User: The target is coenzyme PQQ synthesis protein D (PqqD) from Bacillales.

Target sequence: MIRRKKNLLEMVPVLKDNLKIDHENQRLIVPRTNLIERFSVRFLKQPSERKIQLDDLGFFVIRHIDGKSTVLELANVVETKLGDKASPVLERLVTFLSILESYDWLKWKEK

Starting nanobody, numbered sequentially along the chain: QVQLQESGGGLVQPGGSLRLSCAASGFTLSNGVMSWVRQAPGEGREWVSFINVRIDLIYYADSVKGRFTIARDNVKNTLYLLMDSLKSDDTAVYYCAKADAVSSWGGYDYWGQGTQVTVSS

The two are predicted to dock like this:
Amino acid sequence: MIRRKKNLLEMVPVLKDNLKIDHENQRLIVPRTNLIERFSVRFLKQPSERKIQLDDLGFFVIRHIDGKSTVLELANVVETKLGDKASPVLERLVTFLSILESYDWLKWKEK
Amino acid sequence: QVQLQESGGGLVQPGGSLRLSCAASGFTLSNGVMSWVRQAPGEGREWVSFINVRIDLIYYADSVKGRFTIARDNVKNTLYLLMDSLKSDDTAVYYCAKADAVSSWGGYDYWGQGTQVTVSS
């Protein structure tokens, strides 16, 4: 199988348009909009929005996803502002962004 | 009750090949983030490769790029690391790991027991 090799560091993370950021409580607000989620709202009485509590580091990263900065540029910002608290920065950042993408909260574009 | 179990390690000569397997239970490999991490004797952990399973976004450490391939089989619910052109520096215990919580920035929540890879002439 020919594996597509992308330089992840040159990719630009972009938060999905339907997300909201709650700056006061450091939360990501995610609406329940897909078919399975709408089923849970209608039949299982789940709230129409999910409220995702973030730690200081996760919230810092979320605030810096501007749809223009590459993964490498974000890693540099995280390292500069947070230093040892965020180390190892690149590995943790790549993992965090990929978790967001796996939940369909983030997409990638090429710079 | 996510569980990860590595296998396929062993003794191999330099230039040889191995395929590591990571059998997953308690979740499906159709979504999520998984990685291979290794630890040589007396050293810290070194991140080897990861996969965002949903979009097949894959990354390799420079030390293994071009020699190792991460792969998966959704039917068997198993992650693989195909290792070619093995060198003595690749000697380590290899772990597979799964990241799950978005609230815990950048860490891996579940680890397998590890499988030993030894590259010796």

Expert: Every structure and outcome here comes from computational prediction, with nothing measured in an assay.

User: The first edit is R54L in CDR2, on a starting design with no reliable pose to read contacts from. How does its predicted binding stack up?

Expert: Behind the start, which remains the parent, the best design so far. The mutant has no reliable pose either, so contacts cannot explain the drop.

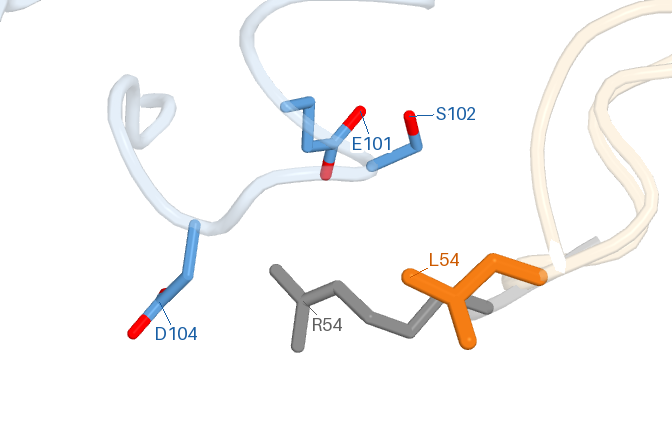
R54L near target E101, S102 and D104, with the old side chain gray, the new one orange and target residues blue. The close-ups each come from a single predicted structure, whose polar contacts are dashed; the text goes by what most predictions agree on, which may be fewer bonds.

User: With the parent's contacts still unknown, is predicted binding tighter or looser after L57Y in CDR2 plus V102M and G107S in CDR3?

Expert: Looser, so the parent stays. The placement remains uncertain, and no single edit can be blamed.

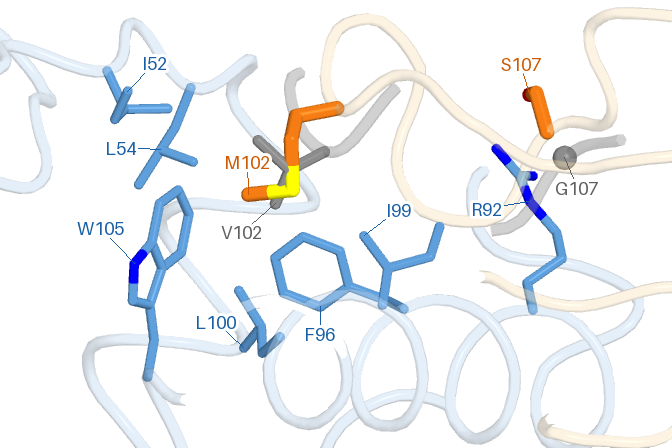
V102M and G107S near target L54, F96, I99 and L100.

User: Predict the effect on complex formation of W105F in CDR3, where the tryptophan has no known contacts.

Expert: Complex formation is predicted to be favoured, and W105F is carried forward. A credible pose appears, with binder F105 nestled among target L57, G58, V61, R92, L93 and F96, and its backbone hydrogen-bonded to target D55 and R92. This largely hydrophobic pocket probably fits a phenyl ring better than a bulkier indole.

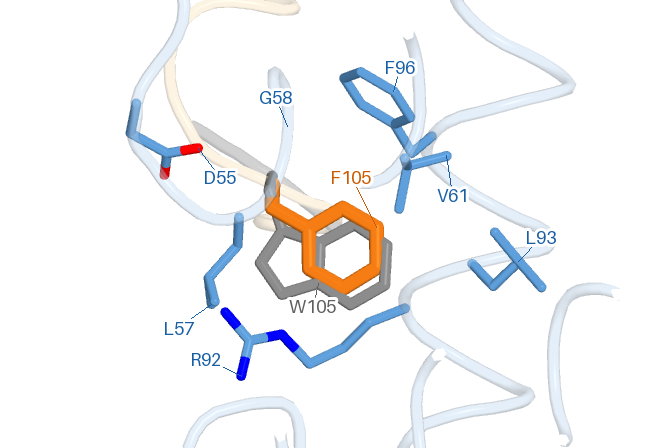
W105F among target L57, G58, V61, R92, L93 and F96.

User: Binder F50 in CDR2 rests on target V94 and T95. In CDR3, V102 meets target L54, I99, L100, Y103 and W105, while G106 grazes target R92, T95 and F96. Do F50M, V102L and G106Y together enhance predicted binding?

Expert: No, it is diminished, and the parent stays. The pose becomes uncertain. Larger CDR3 side chains may crowd the interface, but the edits cannot be separated.

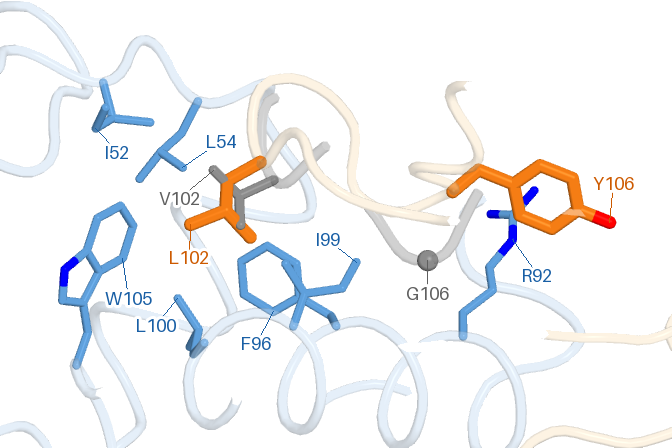
V102L and G106Y near target L54, R92, F96 and I99.

User: S104 in CDR3 only brushes target D55. How does S104R compare with the parent on predicted binding?

Expert: Ahead of it, so S104R is kept. The arginine only skims target D55 and F96. Elsewhere, binder L57 gains contact with target W108, and binder N52 loses its hydrogen bond to target S98. A positive charge near the aspartate may help, though no salt bridge appears.

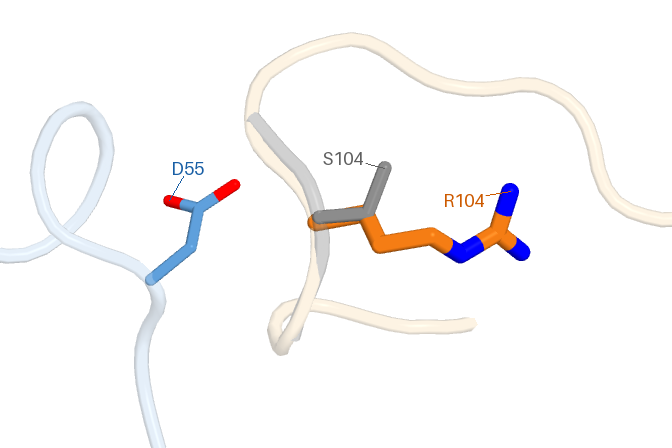
S104R beside target D55.

User: Binder F105 fills the pocket around target V61, L93 and F96. Tighter or looser in the prediction after F105Y?

Expert: Neither, really, so phenylalanine stays. Tyrosine keeps the pocket contacts and adds a hydrogen bond to the target L93 backbone, while binder N31 stops resting on target S102. The new bond may merely repay the cost of burying a hydroxyl.

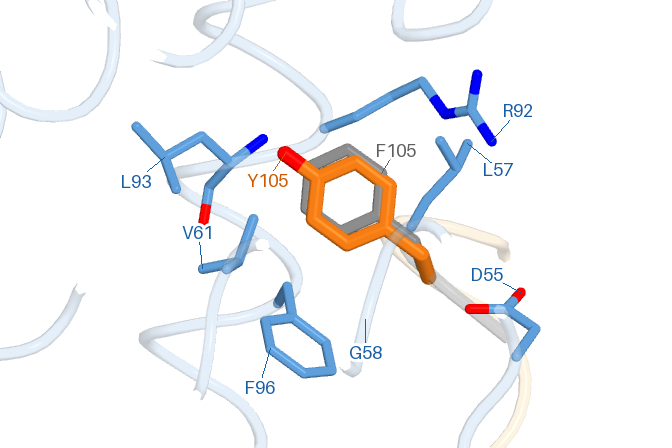
F105Y among target V61, R92, L93 and F96.

User: Binder L57 lies against target K6, L8 and W108. What does L57I do to complex formation?

Expert: It is predicted to leave it about the same, and leucine stays. Isoleucine touches only target L8, while binder V102 gains contact with target L54, perhaps offsetting the loss.

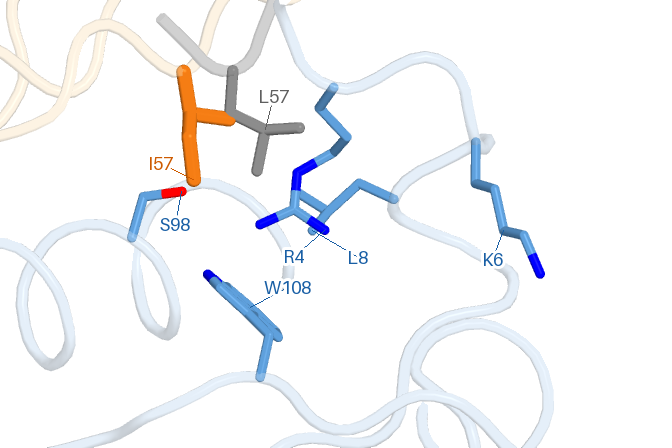
L57I near target K6, L8 and W108.

User: Besides those leucine contacts, binder R104 skims target D55 and F96, and Y108 in CDR3 touches and hydrogen-bonds to target T95. Is predicted binding enhanced by L57E, R104M and Y108N?

Expert: No, it is greatly diminished, and the parent stays. No dependable pose remains. A charge beside hydrophobic residues or the loss of the tyrosine could each hurt, but neither is isolated.

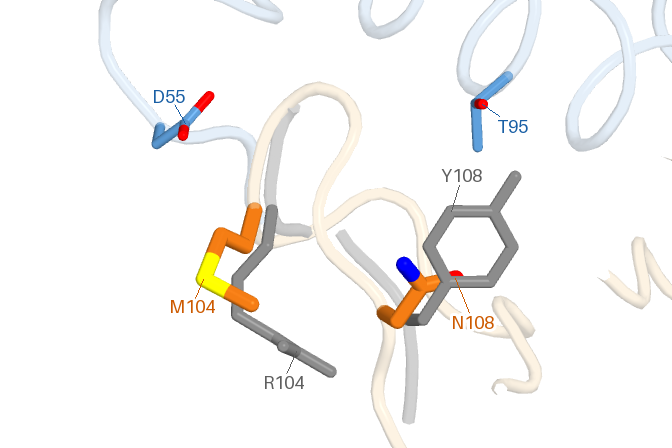
R104M and Y108N with target D55 and T95.

User: G32 in CDR1 grazes target S102, binder F50 now meets target V94 and S98, and binder G106 brushes target R92, T95 and F96. Where does predicted binding stand with G32N, F50Y and G106D?

Expert: Behind the parent, which stays. Binder N32 has no stable contact, and binder D106 only grazes target R92. Binder Y50 adds contact with target L8 and a hydrogen bond to target S98. Other contacts form with target L90, E91 and W108, but binder N31 and V33 let go of target S102 and I99. Replacing the glycines may distort the loops, though the cause is unresolved.

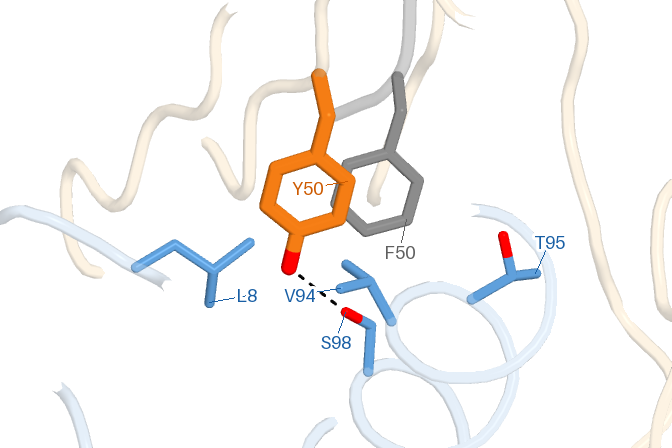
F50Y near target L8, V94, T95 and S98.

User: Back to binder F105, enclosed by target residues including L57, V61 and F96. Is modelled binding tighter or looser after F105R?

Expert: Far looser, so phenylalanine stays. The binder can no longer be placed reliably, probably because burying a charge in that greasy pocket is costly.

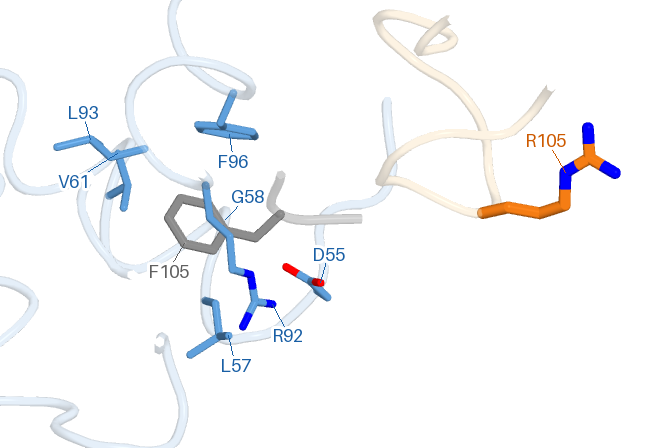
F105R laid onto the earlier design's pose, among target L57, V61, L93 and F96.

User: S103 in CDR3 shares a backbone-to-backbone hydrogen bond with target D55. Predict how S103Y affects complex formation.

Expert: It is predicted to be disfavoured, and serine stays. The backbone bond survives, but binder V102 loses target L100, and binder N31 loses target S102. The ring may nudge the loops without adding a contact of its own.

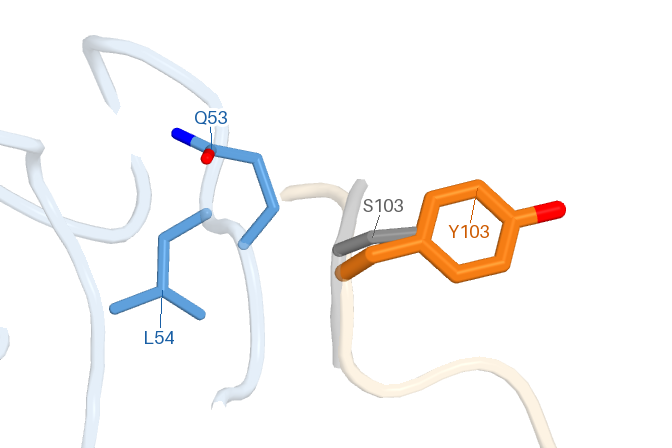
S103Y beside target Q53 and L54.

User: D100 in CDR3 hydrogen-bonds through its backbone to target Y103. Does D100E enhance predicted binding?

Expert: Yes, and D100E joins the parent. The same bond persists, while binder N31 and V33 lose their contacts with target S102 and I99. The contacts do not explain this gain.

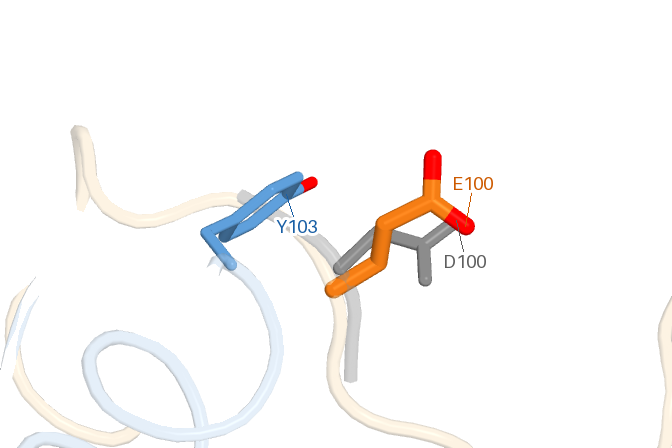
D100E beside target Y103.

User: Binder R54 forms a salt bridge with target E101. How does R54K stack up on predicted binding?

Expert: Behind the parent, so arginine stays. Lysine pairs with target D104 instead. Arginine's reach and broad charged group probably make the original pairing more useful.

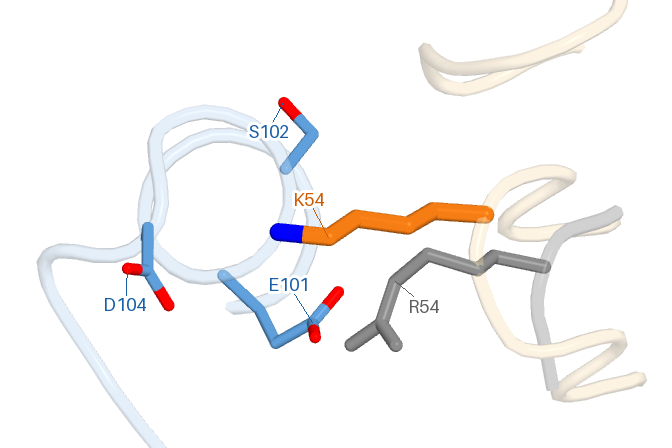
R54K near target E101, S102 and D104.

User: I58 in CDR2 has no consistent target contact. Tighter or looser predicted binding after I58T?

Expert: Neither, and isoleucine stays. Threonine just brushes target L8. Binder Y108 moves its hydrogen bond from target T95 to E91, and framework W47 gains contact with target L90. The edited position seems peripheral.

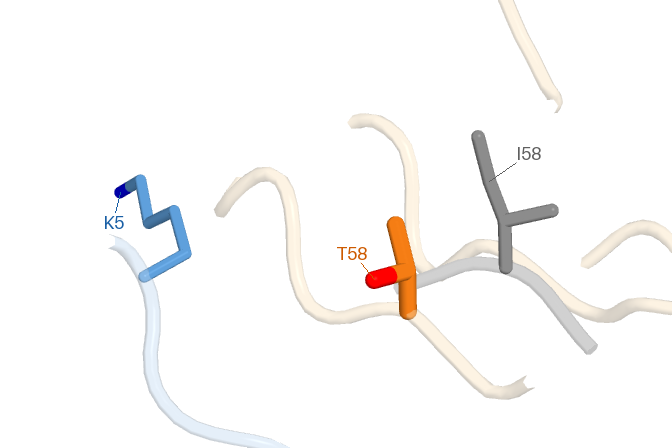
I58T with target K5.

User: Binder R104 makes only glancing contact with target D55 and F96. What is the outlook for complex formation with R104Y?

Expert: It is predicted to be disfavoured, so arginine stays. Tyrosine lies against target L57, V61, A86, R92, L93 and F96, with hydrogen bonds to target D55 and A86. However, binder V102 trades target F96 and L100 for Y103, and binder S103 swaps its backbone pairing with target D55 for another hydrogen bond. A second ring at the pocket used by binder F105 may pull the loop out of register.

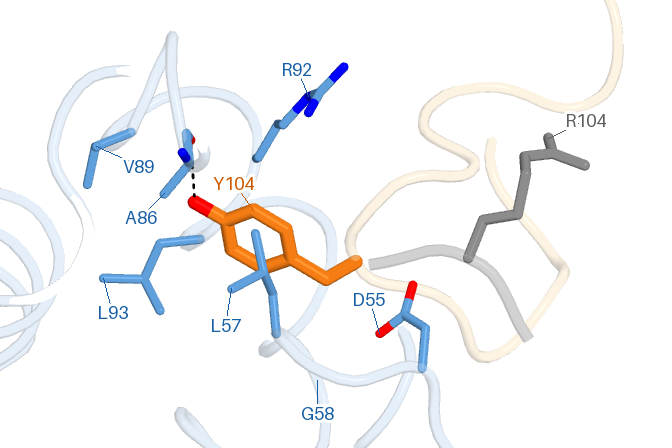
R104Y, with the old binder laid onto the new pose, near target D55, L57, A86 and R92.

User: Binder L57 now touches only target L8, binder S103 pairs with the target D55 backbone, and binder G107 grazes target T95 and I99. Is predicted binding enhanced by L57F, S103R and G107T?

Expert: Yes, and all three are kept. Those contacts persist, and binder R103 also leans on target Q53. That addition or a broader ring against target L8 may help, but no edit can be credited alone.

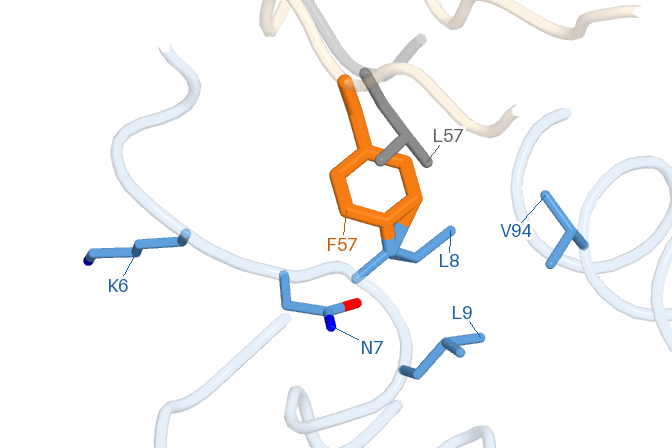
L57F near target K6, N7, L8, L9 and V94.

User: Which design is best overall, and what does this target want?

Expert: The best carries L57F, D100E, S103R, S104R, W105F and G107T, and is predicted to bind far better than the start, with a confidently modelled interface.

Final sequence: QVQLQESGGGLVQPGGSLRLSCAASGFTLSNGVMSWVRQAPGEGREWVSFINVRIDFIYYADSVKGRFTIARDNVKNTLYLLMDSLKSDDTAVYYCAKAEAVRRFGTYDYWGQGTQVTVSS

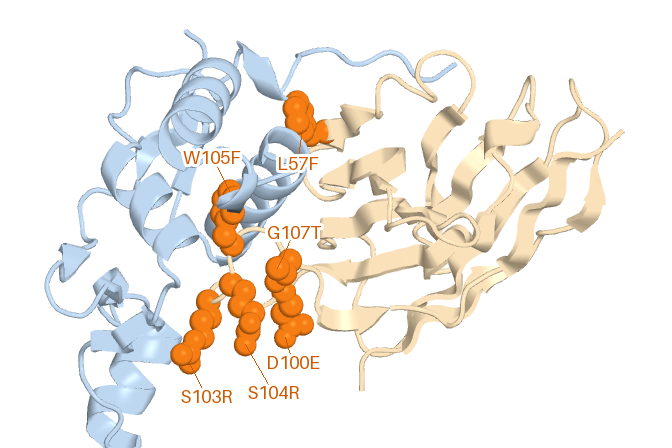
The final complex, with the target pale blue, the binder pale orange and side chains that differ from the start as orange spheres.

The predictions favour a CDR3 that sets F105 into the pocket lined by target L57, V61, L93 and F96, and V102 against target L54, F96, I99, L100 and W105. Backbone hydrogen bonds to target D55, R92 and Y103 brace this loop, and binder Y108 bonds to target T95. Glutamate at binder position 100 and arginine at 104 are preferred, for less clear reasons.

In CDR2, the favoured design has hydrophobic F50, I55 and F57 against target V94, W108 and L8 respectively, polar N52 bonding to target S98 and E101, and R54 paired with target E101.

The predictions argue against arginine or tryptophan at binder position 105, tyrosine at 103 or 104, and leucine or lysine at 54. They also caution against extra contacts that come at the expense of the existing CDR3 fit.